Side-chain changes in a minibinder against an MmyB-like ligand binding domain

The target is an MmyB-like transcription regulator ligand binding domain-containing protein.

Target sequence: MTSPDNEFLRSDRAGLEPSSAGLSVHPALRQLLDAFPRAAAFVLGPALDVLAANRIADALLAPFGDERSLPRILFTHPAARAVFVEWPFVVSATVHALRLNADRFPSEPTIAAVVAELSAGSAEFRSLWADAPASGLGRPYKVFAHPRVGRVELTYQTFGVEDAPGQQLLVGTAESLASQDAIDQLAALARA

Starting binder sequence: MKPGKYTPKEAYLAAFAEFLKARGYSEEERRELVEELGSILSARSLERIARIIGLEPYMKERR

Predicted starting complex, target first:
């Protein structure tokens, strides 16, 4: 189900039960995403799903339709192997990061849910998951073969988000002038 | 630092407030957003983000 506005922030000061089903992104962080005019910026949740993205990041992810779970994209989306240039490395790094988060947040239901789903549907996921070390993301989402703009090489940085355990802000900037041109094209296409 | 007073974190948050002002946020909205950013991002993160965004025009002091 496509729902572009279903990430409404929950500003519950009551501090009751942080539900994982609608993990909220701080309003200031959402505004910060829009402050990167020439970079792809997005917030990952603890299950490595994209909780929020700026226009460039949305355009970069557009080949995957409505799907915003990076693990689910990598193992099940038919475009994933073509778009992620180093797909085997990206898949391994993503599984390792998911293992790290599962160890850090053992009660987080979004992690358990994606692991259960992919374990049931993918022998490759089961194999990688069984032996996965717990390791941070590193830089697995660096190179894309994007169907509309071609090769995009990013240098990106990851930033932790206080008060939102397991959230990470990722900001990818162009590695070269050619990649900057591709990013600028993505920004122009996102406006349409 | 030209004023001689402040921490890098406060300098970057002040620059971010001016950045938001240029984007048309009200004073109350800017105050709330800046406070929230300061609570969720470290001084080192804010410095790195400032370089990516290009906040130098909004800062009194470099780095």
């Amino acid at each position: 189900m496509t729902s572009p506005d279903n990430e409404f922030l929950r500003s519950d000061r009551a501090g009751l039960e942080p539900s994982s089903a609608g993990l909220s992104v701080h309003p200031a962080l959402r505004q910060l995403l829009d402050a990167f005019p020439r970079a792809a910026a997005f917030v990952l949740g603890p299950a490595l799903d994209v909780l929020a993205a700026n226009r460039i990041a949305d355009a970069l992810l557009a080949p995957f339709g409505d799907e915003r779970s990076l693990p689910r994209i990598l193992f099940t989306h038919p475009a994933a192997r073509a778009v992620f240039v180093e797909w085997p490395f990206v898949v391994s790094a993503t599984v390792h990061a998911l293992r790290l988060n599962a160890d850090r947040f053992p009660s987080e239901p979004t992690i358990a849910a994606v692991v259960a789903e992919l374990s049931a549907g993918s022998a490759e996921f089961r194999s990688l998951w069984a032996d996965a070390p717990a390791s941070g993301l590193g830089r697995p989402y660096k190179v894309f073969a994007h169907p509309r703009v071609g090769r995009v090489e990013l240098t990106y940085q990851t930033f932790g988000v206080e008060d939102a355990p397991g959230q990470q802000l990722l900001v990818g900037t162009a590695e070269s002038l050619a990649s900057q041109d591709a990013i600028d094209q993505l920004a122009a296409l996102a406006r349409a | 630092m030209k004023p001689g007073k402040y921490t890098p974190k406060e300098a970057y948050l002040a620059a971010f407030a001016e950045f938001l002002k240029a984007r048309g946020y009200s004073e109350e909205e800017r105050r709330e957003l800046v406070e929230e950013l300061g609570s969720i991002l470290s001084a080192r993160s804010l410095e790195r983000i400032a370089r990516i965004i290009g906040l130098e025009p909004y800062m009194k002091e470099r780095r």

All structures and outcomes described here are computed from models of the binding interface rather than measured.

The R23K mutant is predicted to bind better than the starting design. In the binder's first helix, R23 only grazes target D34, whereas lysine forms a salt bridge with D34 and a hydrogen bond to target Q31. Both side chains are positive, so the gain probably reflects better placement of the charge. This mutant becomes the incumbent.

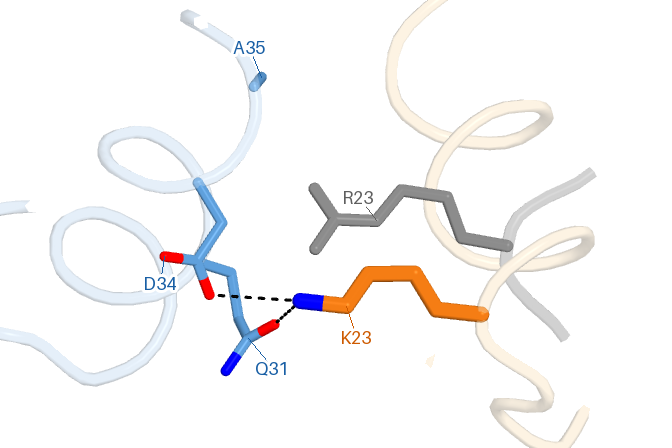
Binder change R23K near target Q31, D34 and A35, with the old side chain in gray, the new one in orange and target residues in blue. These views use one predicted model apiece and draw its polar contacts as dashes; the discussion ignores those that don't recur across predictions.

L20K, also in the first helix, is predicted to bind far more weakly than the incumbent. Leucine rests against target Q31, and lysine instead hydrogen bonds to that residue's backbone. Meanwhile binder K23 loses its bonds to target Q31 and D34, suggesting that another positive charge one turn away disturbs them.

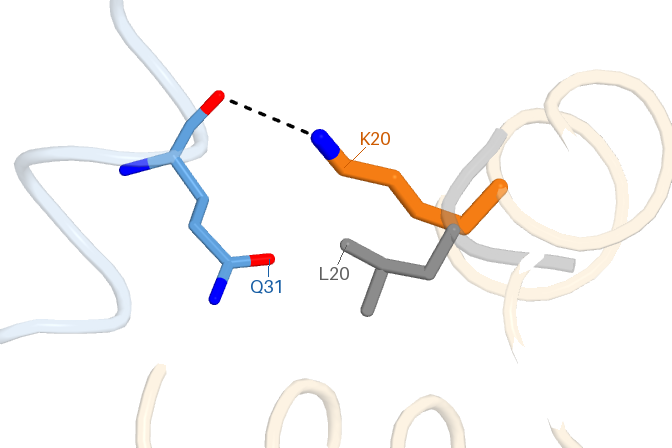
Binder change L20K beside target Q31.

With L37W, in the second helix, predicted binding is about the same. Tryptophan retains leucine's contacts with target A28 and L32 and adds a hydrogen bond to the A28 backbone. Among other shifts, binder F16 loses contact with target Q31 and L32, which may cancel any benefit of the larger ring. Leucine stays.

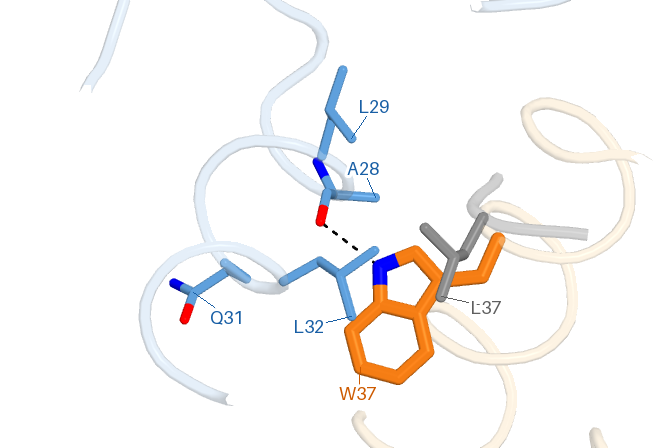
Binder change L37W with target A28, L29, Q31 and L32.

The second-helix change S39Q underperforms in silico. Serine makes only marginal contact with target E162, and glutamine does little more with E162 and D163. Elsewhere, binder F16 and L20 lose target Q31 and binder F19 loses target D34. These losses may account for the result, although their link to position 39 is unclear.

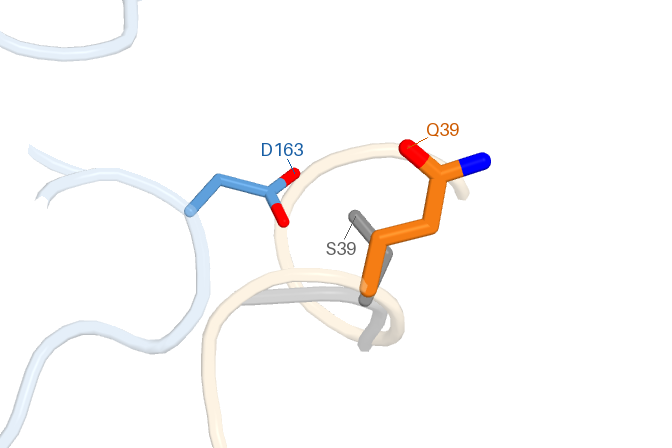
Binder change S39Q near target D163.

L41T, in the loop after the second helix, is expected to be a much weaker binder. Leucine only brushes target L32 and G160, yet the threonine mutant cannot be placed reliably on the target. Such light contacts do not explain the loss; leucine may instead support the shape of the binder's loop.

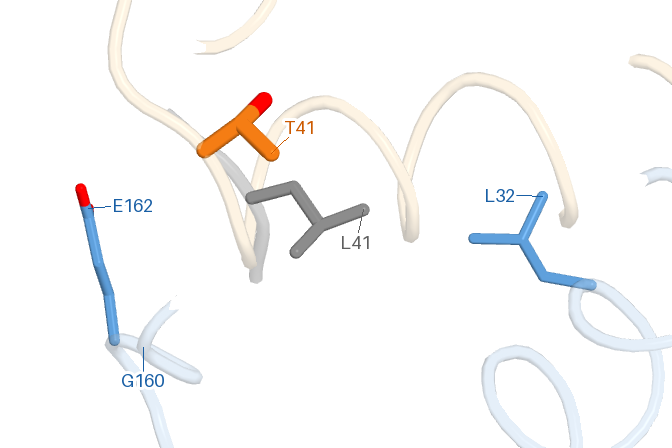
Binder change L41T with target L32, G160 and E162.

A43D leaves predicted binding essentially unchanged and is not retained. Neither alanine nor aspartate makes a consistent target contact from this third-helix position. Binder I40 gains contacts with target L29 and D163 while binder E36 loses its hold on target A28, with no evident net effect.

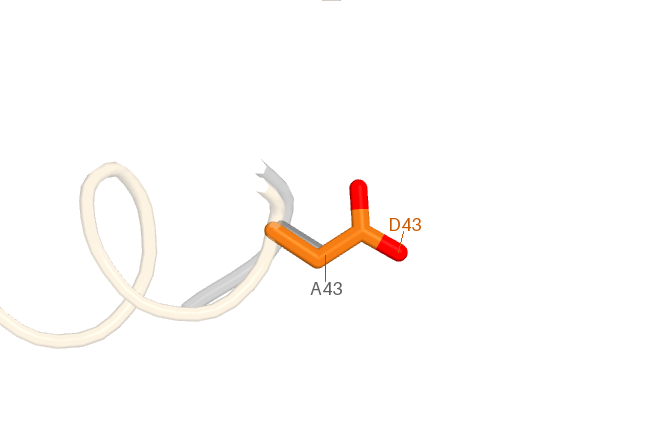
Binder change A43D, with no target residue near enough to draw.

The L37D mutant is predicted to bind far worse. The binder's leucine lies against the nonpolar target residues A28 and L32, and with aspartate no dependable model of the complex emerges. A likely reason is the cost of stripping water from a short, charged side chain on a hydrophobic surface.

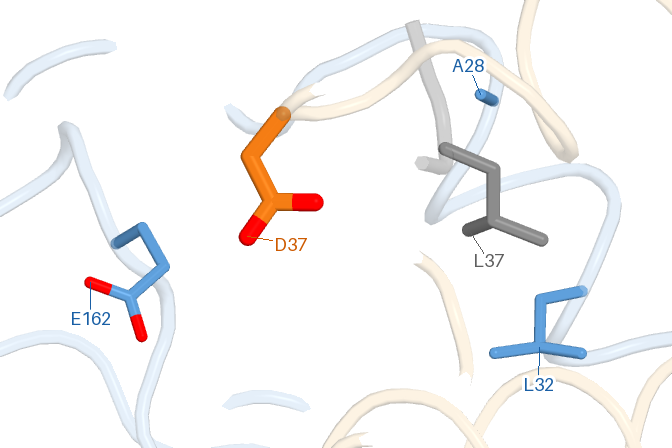
Binder change L37D, with the mutant overlaid on the earlier design's pose, near target A28, L32 and E162.

F16Y, in the first helix, outperforms the incumbent in silico. Phenylalanine contacts target Q31 and L32, while tyrosine keeps only L32 and shows no hydrogen bond to the target. Binder L33 gains contact with target Q31, but other contacts lapse, including the hydrogen bond from binder K23 to Q31. The contacts do not explain the gain. The incumbent is now F16Y/R23K.

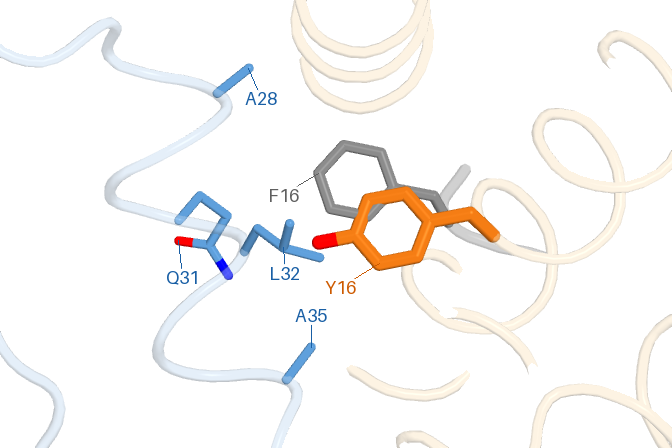
Binder change F16Y among target A28, Q31, L32 and A35.

E36I is predicted to bind more weakly. From the binder's second helix, glutamate lies against target H26 and A28 and hydrogen bonds to H26 and the A28 backbone. Isoleucine preserves the packing but its side chain cannot form those bonds, which suggests that the polar tip of glutamate is useful here.

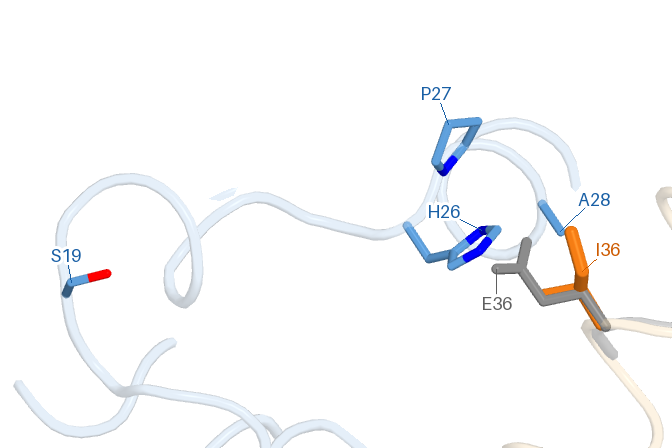
Binder change E36I with target S19, H26, P27 and A28.

In the third helix, R48M performs on a par with the incumbent in silico. Methionine gives up arginine's hydrogen bond to target Q157 but still lies along Q157 and F159. The long aliphatic portion of the side chain thus seems to matter more than the charge. The change is not carried forward.

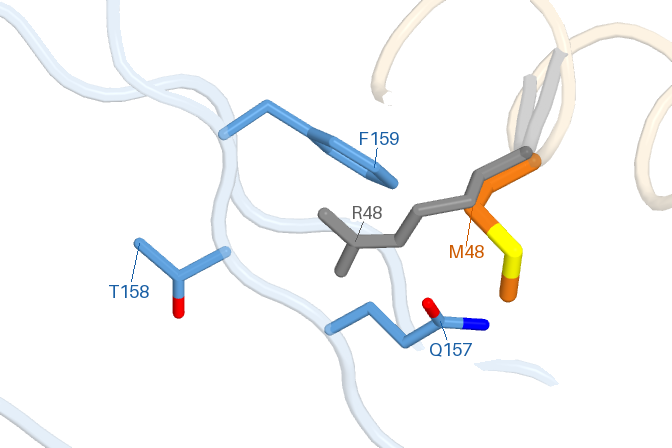
Binder change R48M beside target Q157, T158 and F159.

Y16R is expected to give a far weaker binder. The ring's contact with target L32 is replaced by arginine contacting target A35 and hydrogen bonding to the Q31 backbone. Binder F19 loses A35, and binder E36 loses target A28. Although binder Y12 picks up L32, a flexible cation appears to be a poor substitute for the aromatic ring.

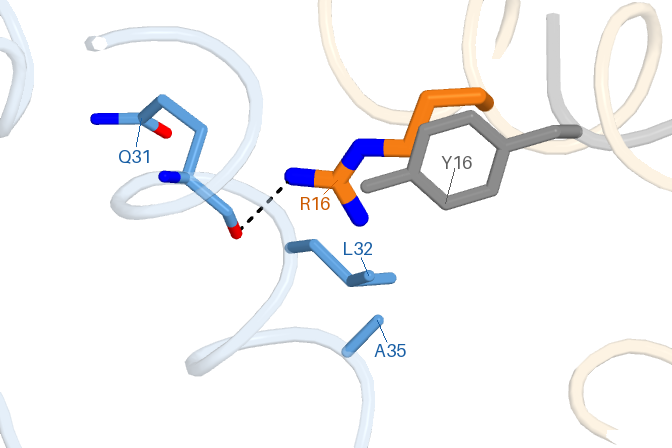
Binder change Y16R with target Q31, L32 and A35.

L37Q underperforms by a wide margin in silico. Glutamine keeps leucine's contact with target L32 but loses A28, and the adjacent binder E36 loses its hydrogen bonds to target H26 and A28. Together with the aspartate and tryptophan mutants, this suggests that position 37 accepts extra bulk but needs a largely hydrophobic side chain.

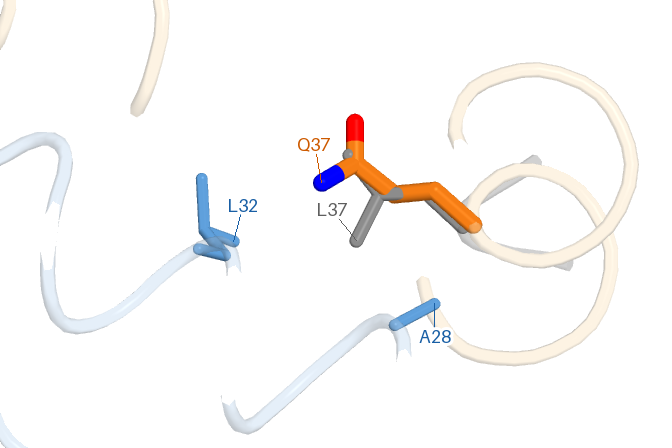
Binder change L37Q against target A28 and L32.

The third-helix mutant S45W is predicted to bind much worse. Serine sits at the edge of contact with target F159, and with tryptophan the binder's placement becomes uncertain. A large ring might suit an aromatic neighbor in principle, but there is plausibly too little room for one here.

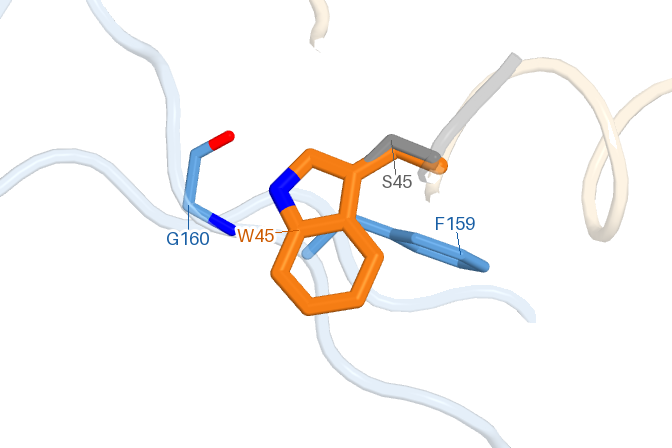
Binder change S45W near target F159 and G160.

M59F, in the binder's C-terminal loop, is predicted to bind more tightly. Neither side chain contacts the target consistently, so the effect is presumably indirect. Binder Y16 gains a hydrogen bond to the target A28 backbone and contact with Q31, and binder Y12 reaches target L32. Some interactions disappear, including the hydrogen bond between binder E36 and target H26. F16Y/R23K/M59F becomes the incumbent.

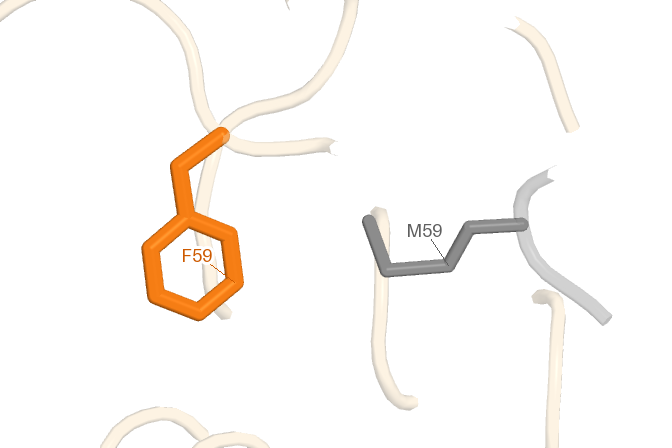
Binder change M59F, with the old binder overlaid on the new pose and no target residue near enough to draw.

F19N is expected to be a weaker binder. In the first helix, phenylalanine covers target D34 and A35, whereas asparagine makes no persistent contact with the target. The smaller, polar side chain probably leaves this stretch of the target helix uncovered.

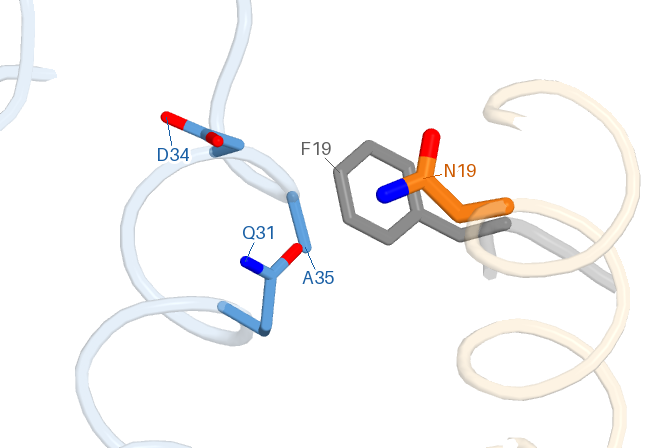
Binder change F19N with target Q31, D34 and A35.

With E36M, the binder is predicted to bind far more weakly. Methionine still touches target H26 but loses glutamate's packing and backbone hydrogen bond with target A28. Binder Y16 also loses target L32, and binder L20 and K23 lose interactions with target Q31. As with isoleucine, removing the polar group seems costly, and the wider disruption may explain the larger penalty.

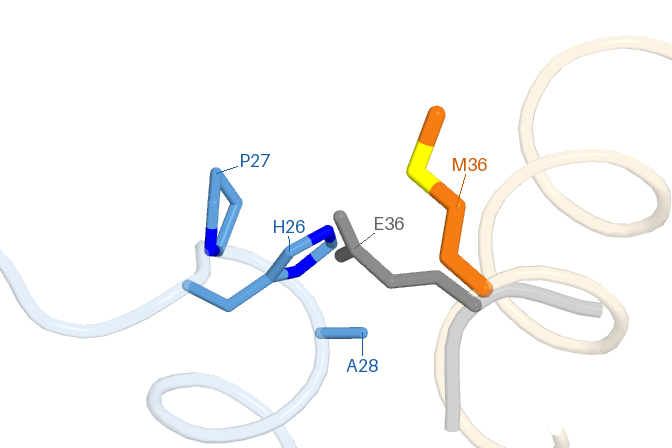
Binder change E36M beside target H26, P27 and A28.

The loop change L41D severely underperforms in silico. Leucine's contacts with target L32 and G160 are slight, but aspartate, like threonine, leaves the complex without a trustworthy predicted arrangement. Both replacements are smaller and more polar, consistent with a structural role for the hydrophobic leucine.

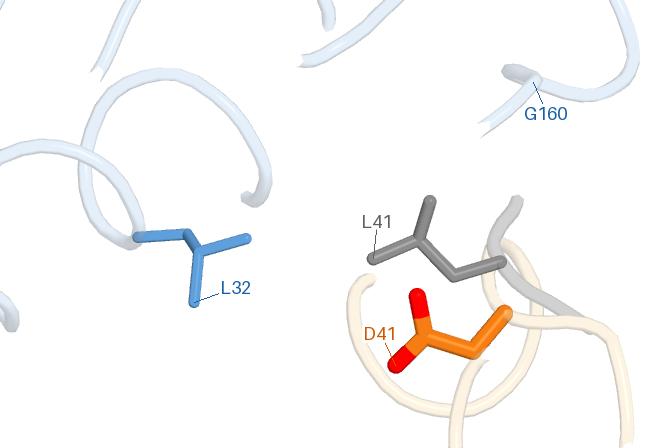
Binder change L41D, with the mutant overlaid on the earlier design's pose, near target L32 and G160.

The reversion Y16F is predicted to bind about as well as the incumbent. Phenylalanine loses the hydrogen bond to the target A28 backbone but contacts A28, Q31 and L32. With binder F59 present, the ring appears sufficient, so the earlier advantage of tyrosine may depend on its sequence context. Tyrosine is retained.

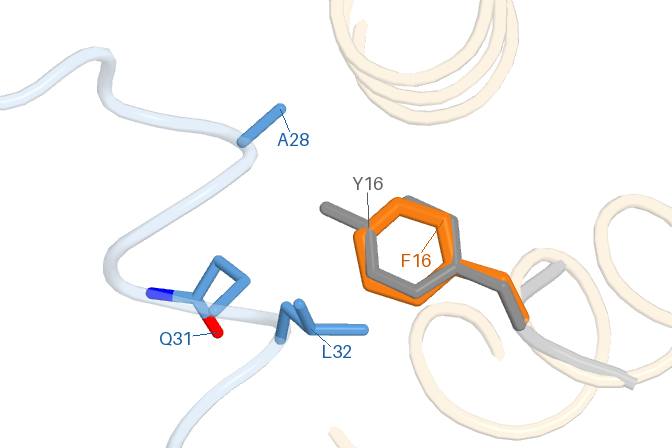
Binder change Y16F with target A28, Q31 and L32.

The best design overall is F16Y/R23K/M59F. It is predicted to bind far better than the starting design, and its interface is modelled with confidence.

Final binder sequence: MKPGKYTPKEAYLAAYAEFLKAKGYSEEERRELVEELGSILSARSLERIARIIGLEPYFKERR

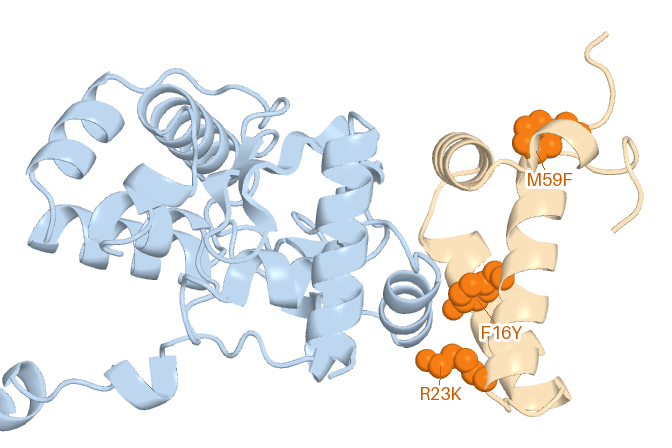
The final complex, with the target in pale blue, the binder in pale orange and side chains that differ from the start as orange spheres.

The predictions favor a binder that covers target A28, L32 and A35 with nonpolar surface. In this scaffold, that means an aromatic ring at position 16, phenylalanine at 19, and leucine or tryptophan at 37. Polar groups are favored around that patch: binder K23 pairs with target D34, binder K23 and Y25 hydrogen bond to target Q31, and binder E36 bonds to the target A28 backbone. Phenylalanine is also favored at binder position 59, apparently indirectly.

On the neighboring surface, binder I49, I52 and I53 together cover target F36, F159 and V171, and binder I40 forms a backbone hydrogen bond with target E162, although none of these binder positions is varied. Binder position 48 accepts either arginine or methionine along target Q157 and F159. Within the binder, the predictions disfavor a positive charge at 16 or 20, polar replacements at 19, 37 or 41, nonpolar replacements at 36, glutamine at 39 and a bulky ring at 45. Positions 41 and 45 show that a residue with little target contact is not necessarily free to change.